Side-chain swaps in a minibinder against a PadR-like regulator

The target was a bacterial transcriptional regulator of the PadR-like family. Its site was a mostly helical surface that mixed nonpolar side chains with many polar and charged ones.

Target sequence: MSRTASPRARSTNPEVPRRNGQPRVLSRGDLRLLVLALIGEQPRHGYELMQLISNQFMQAYTPSAGTMYPLLASFEQAGWIEAEEVDGKRIFRITAAGEFELKVQRTQVRLAQRRAFDRAREITKASLPPPLAGALREFKRALVHHHGRWAEGEAEEVAALLTRASALLNGAAGSESQAFSTTQPD

Starting minibinder, 68 residues: MTDFELLQDFMSRSEDGRRFLEGLAQAGNDRDAFFDLYRALQKVMNEGGATGEERKRMMRAFFMNTLD

The binder faced this site with its third and fourth helices and its C-terminal tail. All structures and effects on binding described here came from computation, not experiment. Each mutant was made from the current lead, the best design up to that point, and compared with it. Swaps always refer to the binder.

The swap p.Phe35Asn was predicted to impair binding. In helix 3, Phe35 had rested against the target's Arg110, Gln113, Arg114 and Phe117. The mutant could not be placed reliably on the target, so its contacts were unknown, but a small amide probably could not cover the surface that the ring had buried.

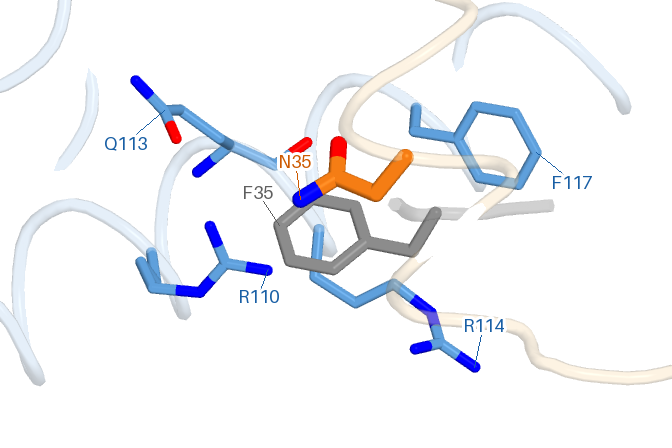
The swap p.Phe35Asn, with the old side chain gray, the new one orange, and target Arg110, Gln113, Arg114 and Phe117 blue. Only one of the repeated predictions is pictured each time, with dashes for its possible hydrogen bonds; the discussion ignores those that don't recur across predictions.

With p.Arg31Ala, predicted affinity was essentially unchanged. Arg31, in helix 3, had only grazed target Arg114 and Phe117, and alanine was similarly peripheral. Binder Thr66 gained contact with target Arg121, while Lys56 and Met59 lost theirs with target Met58. The long side chain appeared dispensable here, and the starting design remained the current lead.

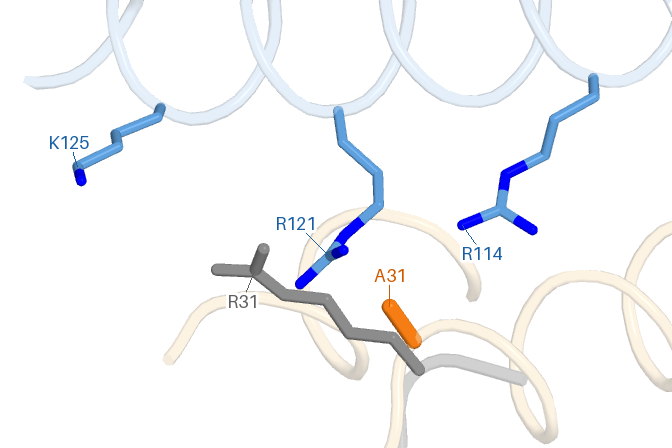
The swap p.Arg31Ala beside target Arg114, Arg121 and Lys125.

Predicted affinity fell with p.Asp32Thr. Asp32, also in helix 3, had formed a salt bridge with target Arg114, which neutral threonine could not reproduce. Loss of that charge pair was the likely cause, although the mutant gave no trustworthy model of the complex in which to check it.

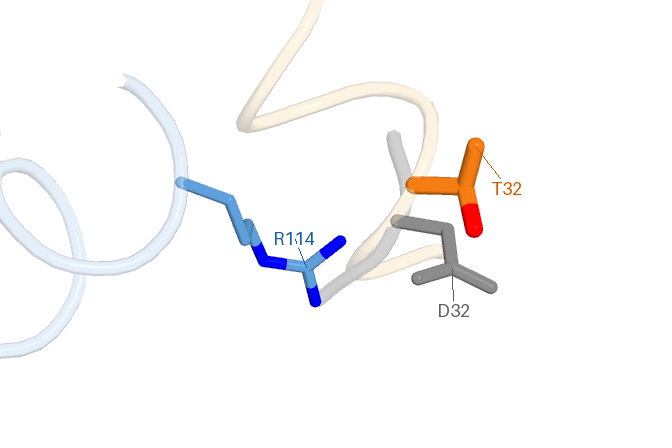
The swap p.Asp32Thr beside target Arg114.

A mutant combining p.Asp36Glu and p.Leu67Asn was predicted to be tolerated, without gain. In helix 3, glutamate preserved the salt bridge to target Arg110. In the tail, Leu67 had lain against target Thr124 and Lys125, whereas asparagine merely brushed Lys140, and binder Thr66 lost its backbone hydrogen bond to target Arg121. These contacts near the tail seemed to matter little. Neither swap was kept.

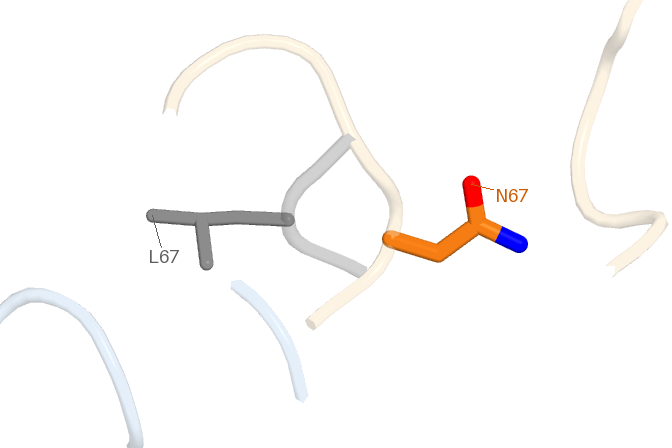
The swap p.Leu67Asn, with the old binder laid onto the new pose and no target residue near enough to draw.

The swap p.Thr66Asp left predicted binding about the same. At the end of helix 4, a backbone hydrogen bond to target Arg121 gave way to a salt bridge with that residue. Binder Asp68 lost its own bridge to Arg121, however, so the new carboxylate may simply have taken over from its neighbour. The current lead stood.

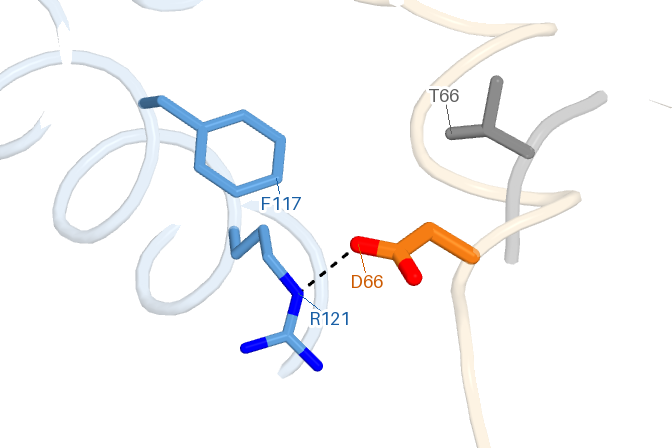
The swap p.Thr66Asp near target Phe117 and Arg121.

The swap p.Gly52Leu was predicted to boost binding greatly. Glycine, in helix 4, had scarcely reached target Gln51 and Asn55. Leucine settled against the target's Glu48, Gln51 and Leu52 and made a backbone hydrogen bond to Asn55. It probably filled unused space, and it may also have steadied the helix, since leucine favors helices much more than glycine does. This mutant became the current lead.

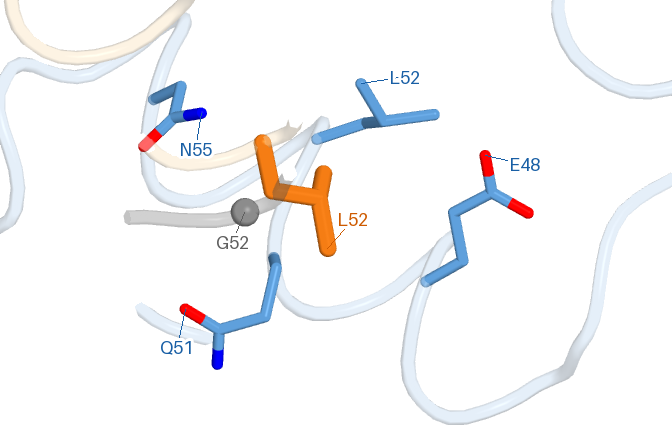
The swap p.Gly52Leu with target Glu48, Gln51, Leu52 and Asn55.

Predicted affinity rose with p.Arg39Leu. Arg39, in helix 3, had pressed against target Arg110, bringing positive charges together. Leucine still touched Arg110 and also met Gln113. The likely benefit was packing without repulsion, as the aliphatic stem of an arginine can be a good partner for a nonpolar group. The swap joined Leu52 in the current lead.

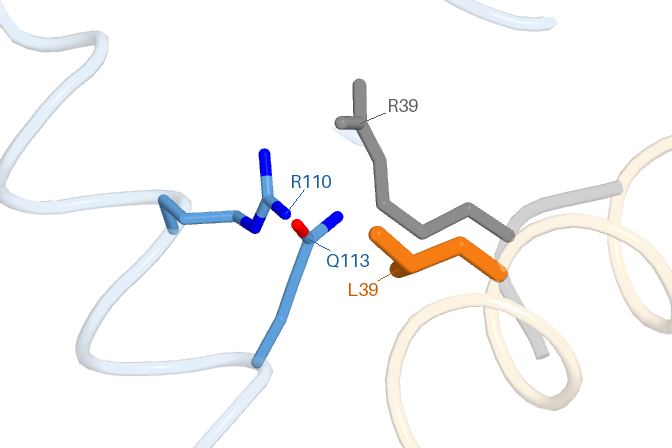
The swap p.Arg39Leu beside target Arg110 and Gln113.

The swap p.Phe35Gln was predicted to diminish binding sharply. Glutamine made hydrogen bonds to target Arg114 and the backbone of Arg110, but lost the ring's packing against Gln113 and Phe117, and the binder shifted on the target. Together with the asparagine mutant, this suggested that position 35 needed nonpolar bulk, for which new hydrogen bonds were a poor substitute.

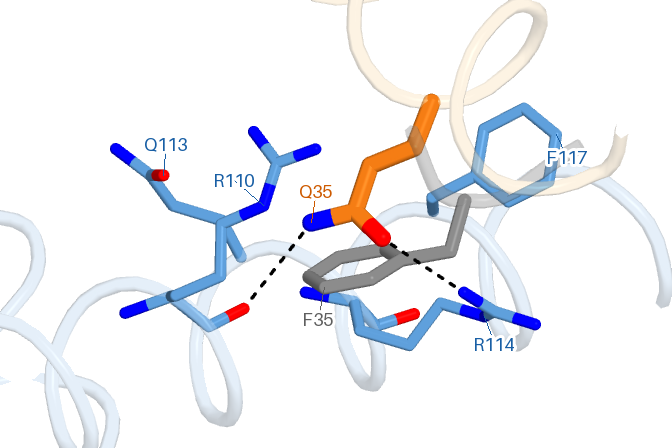
The swap p.Phe35Gln among target Arg110, Gln113, Arg114 and Phe117.

For p.Phe62Lys, predicted affinity fell steeply. Phe62, in helix 4, had leaned on target Phe117, and no dependable bound arrangement emerged for the mutant. A charge in place of the ring may have disrupted that nonpolar contact, the packing between the binder's own helices, or both.

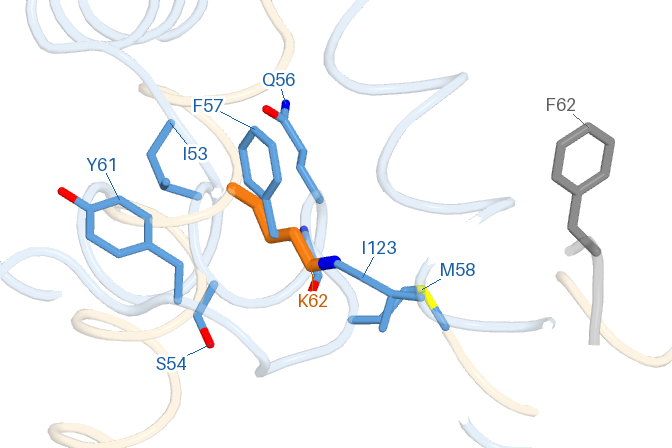
The p.Phe62Lys mutant laid onto the earlier design's pose, near target residues including Gln56, Phe57, Met58 and Tyr61.

The swap p.Tyr38Lys was predicted to be neutral. Like tyrosine, lysine at this helix 3 position lay against target Phe117, presumably through its methylene chain. Binder Gln42 gained a hydrogen bond to target Glu41, while Leu39 parted from target Gln113. Not every ring near Phe117 seemed essential, and the current lead was retained.

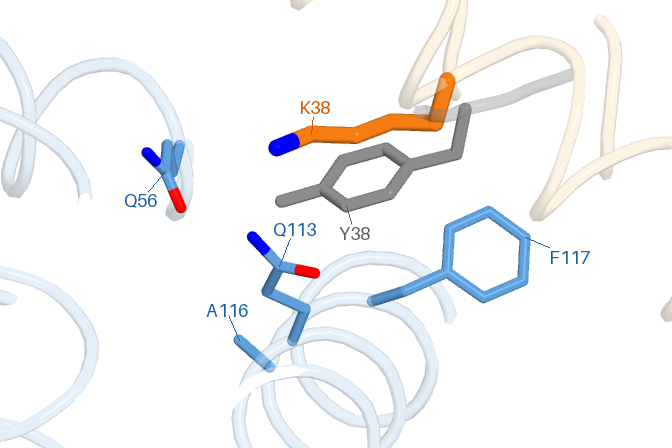
The swap p.Tyr38Lys with target Gln56, Gln113, Ala116 and Phe117.

Predicted affinity held steady with p.Phe63Leu. From helix 4, Phe63 had contacted target Met58, Phe117, Ala120, Arg121 and Thr124, and leucine reached all of these except Arg121. A smaller hydrophobic side chain apparently covered the patch well enough, but offered no advantage and was not carried forward.

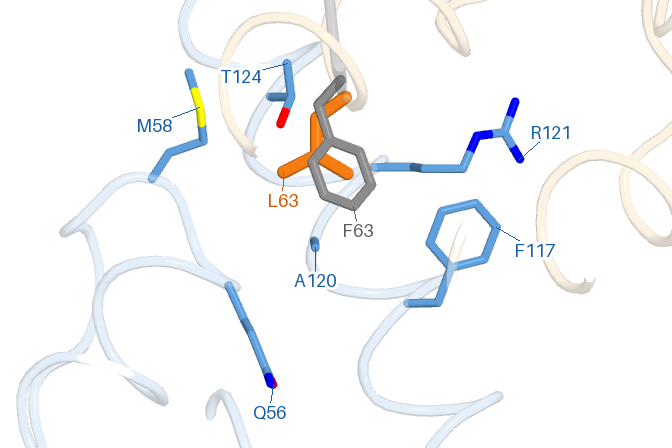
The swap p.Phe63Leu among target Gln56, Met58, Phe117, Ala120, Arg121 and Thr124.

The p.Met64Tyr mutant was predicted to bind about as well as the current lead. Tyrosine preserved the packing of this helix 4 position against target Thr124 and Leu128 and added a hydrogen bond to Ser127. That bond may have been worth little because it replaced similar bonds to water. Methionine stayed.

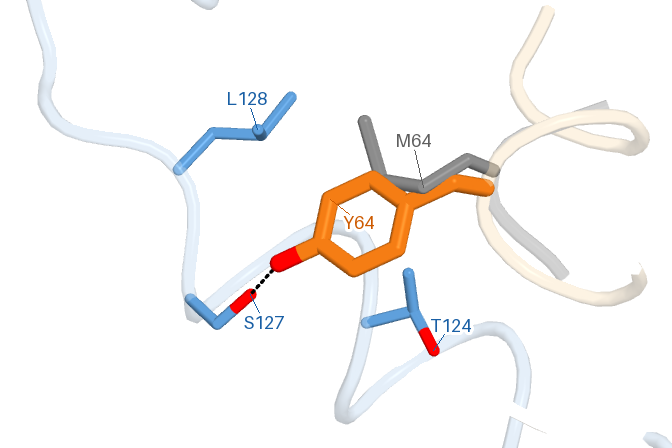
The swap p.Met64Tyr beside target Thr124, Ser127 and Leu128.

Together, p.Lys56Gln and p.Phe63Ile were predicted to be tolerated, with no real change. In helix 4, glutamine touched target Gln59 as lysine had, and isoleucine met the same target residues as Phe63. This again suggested that position 63 did not need an aromatic ring so long as it stayed hydrophobic. Neither swap was adopted.

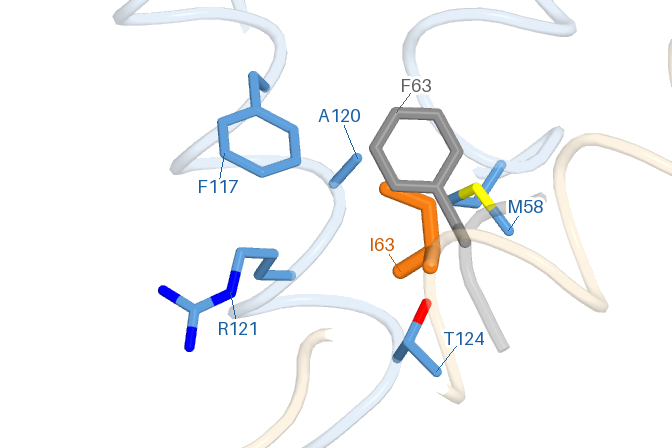
The swap p.Phe63Ile among target Met58, Phe117, Ala120, Arg121 and Thr124.

The pair p.Phe34Leu and p.Arg55Ile was predicted to improve binding. In helix 3, leucine maintained the contact with target Phe117. In helix 4, Arg55 had lain against target Leu52 and near the like charge of target Arg44, whereas isoleucine rested on Asn55. Binder Arg31 also gained a salt bridge to target Asp118, and Gln42 a hydrogen bond to target Gln56. Relief of repulsion was a plausible cause, but neither swap was tested alone, so the credit could not be divided. Both entered the current lead.

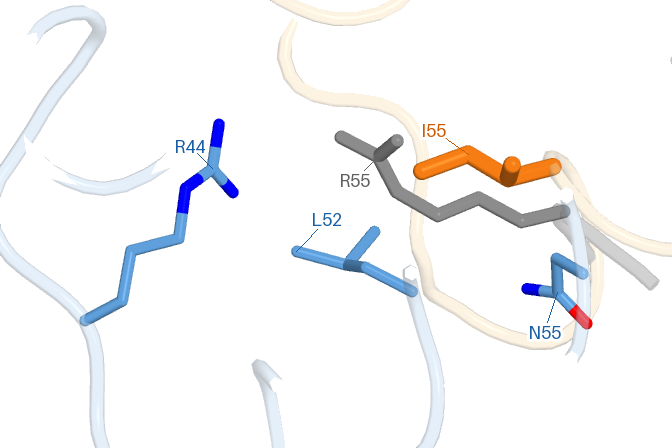
The swap p.Arg55Ile near target Arg44, Leu52 and Asn55.

The swap p.Met64Arg was predicted to be severely damaging. Methionine had packed against target Thr124, but arginine only skimmed Thr124 and Leu128, and binder Leu34, Leu39 and Gln42 lost contacts farther away. Since tyrosine had been accepted here, the trouble was probably charge rather than size, on an uncharged patch close to target Lys125.

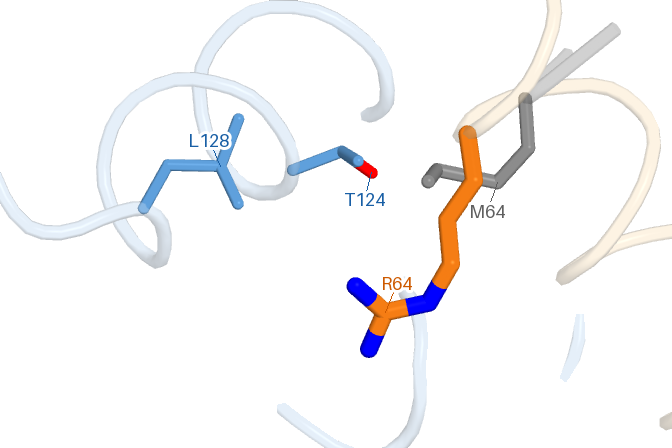
The swap p.Met64Arg beside target Thr124 and Leu128.

Combining p.Arg31Lys and p.Leu67Met made no clear difference to predicted affinity. Lysine gave up the salt bridge to target Asp118 and most of the contact with Phe117, but was also less engaged with the positive Arg114 and Arg121. In the tail, methionine kept leucine's contacts with target Thr124 and Lys125 and added Leu128, while binder Asp68 lost its bridge to Lys125. Gains and losses may have cancelled, and the pair was set aside.

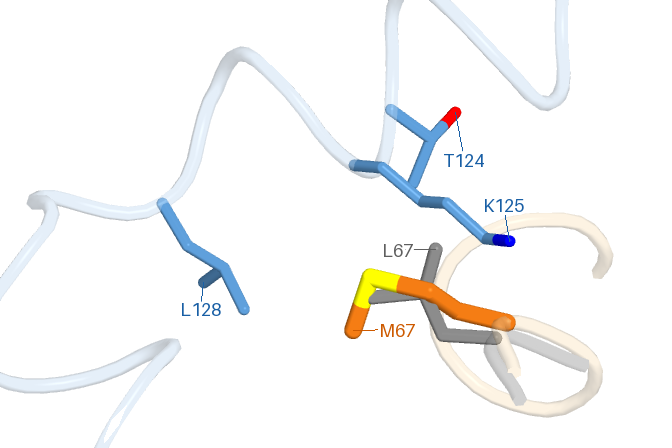
The swap p.Leu67Met with target Thr124, Lys125 and Leu128.

The best design overall carried p.Phe34Leu, p.Arg39Leu, p.Gly52Leu and p.Arg55Ile. Its interface was modelled with confidence, and it was predicted to bind far better than the starting design.

Final sequence: MTDFELLQDFMSRSEDGRRFLEGLAQAGNDRDALFDLYLALQKVMNEGGATLEEIKRMMRAFFMNTLD

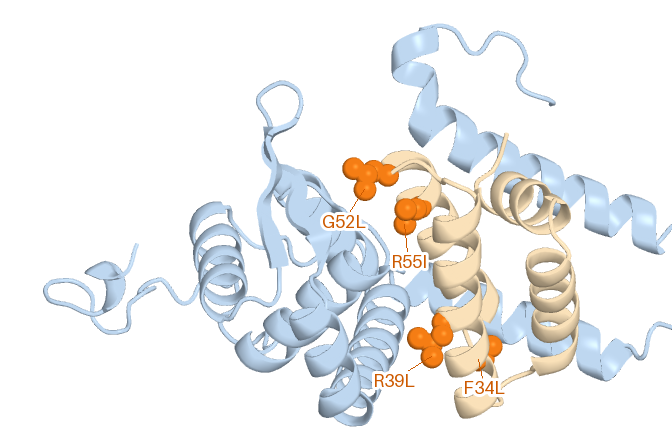
The whole final complex, with the target pale blue, the binder pale orange, and side chains that differ from the start as orange spheres.

The predictions favored a binder that laid nonpolar side chains across both the target's Arg110 to Leu128 stretch and its Glu48 to Met58 stretch. In the binder's helix 3, they favored phenylalanine at 35, an acidic residue at 32 opposite target Arg114, and leucine at 39. In helix 4, they favored leucine at 52, which gave the largest gain, and a large uncharged residue at 64. Phe62 was also best retained, although it made no clear target contact in the final model. Leu34 and Ile55 were favored as a pair, position 63 accepted aromatic or aliphatic hydrophobes, and positions 31, 38, 66 and 67 were permissive toward the swaps tried.

The choices to avoid, by the same predictions, were polar amides at 35, loss of the acid at 32, glycine at 52, and positive charge at 39, 62, 64 and possibly 55. Added hydrogen bonds or salt bridges did not by themselves raise predicted affinity, and the gains accompanied fuller packing or the removal of like charges near the target's arginines.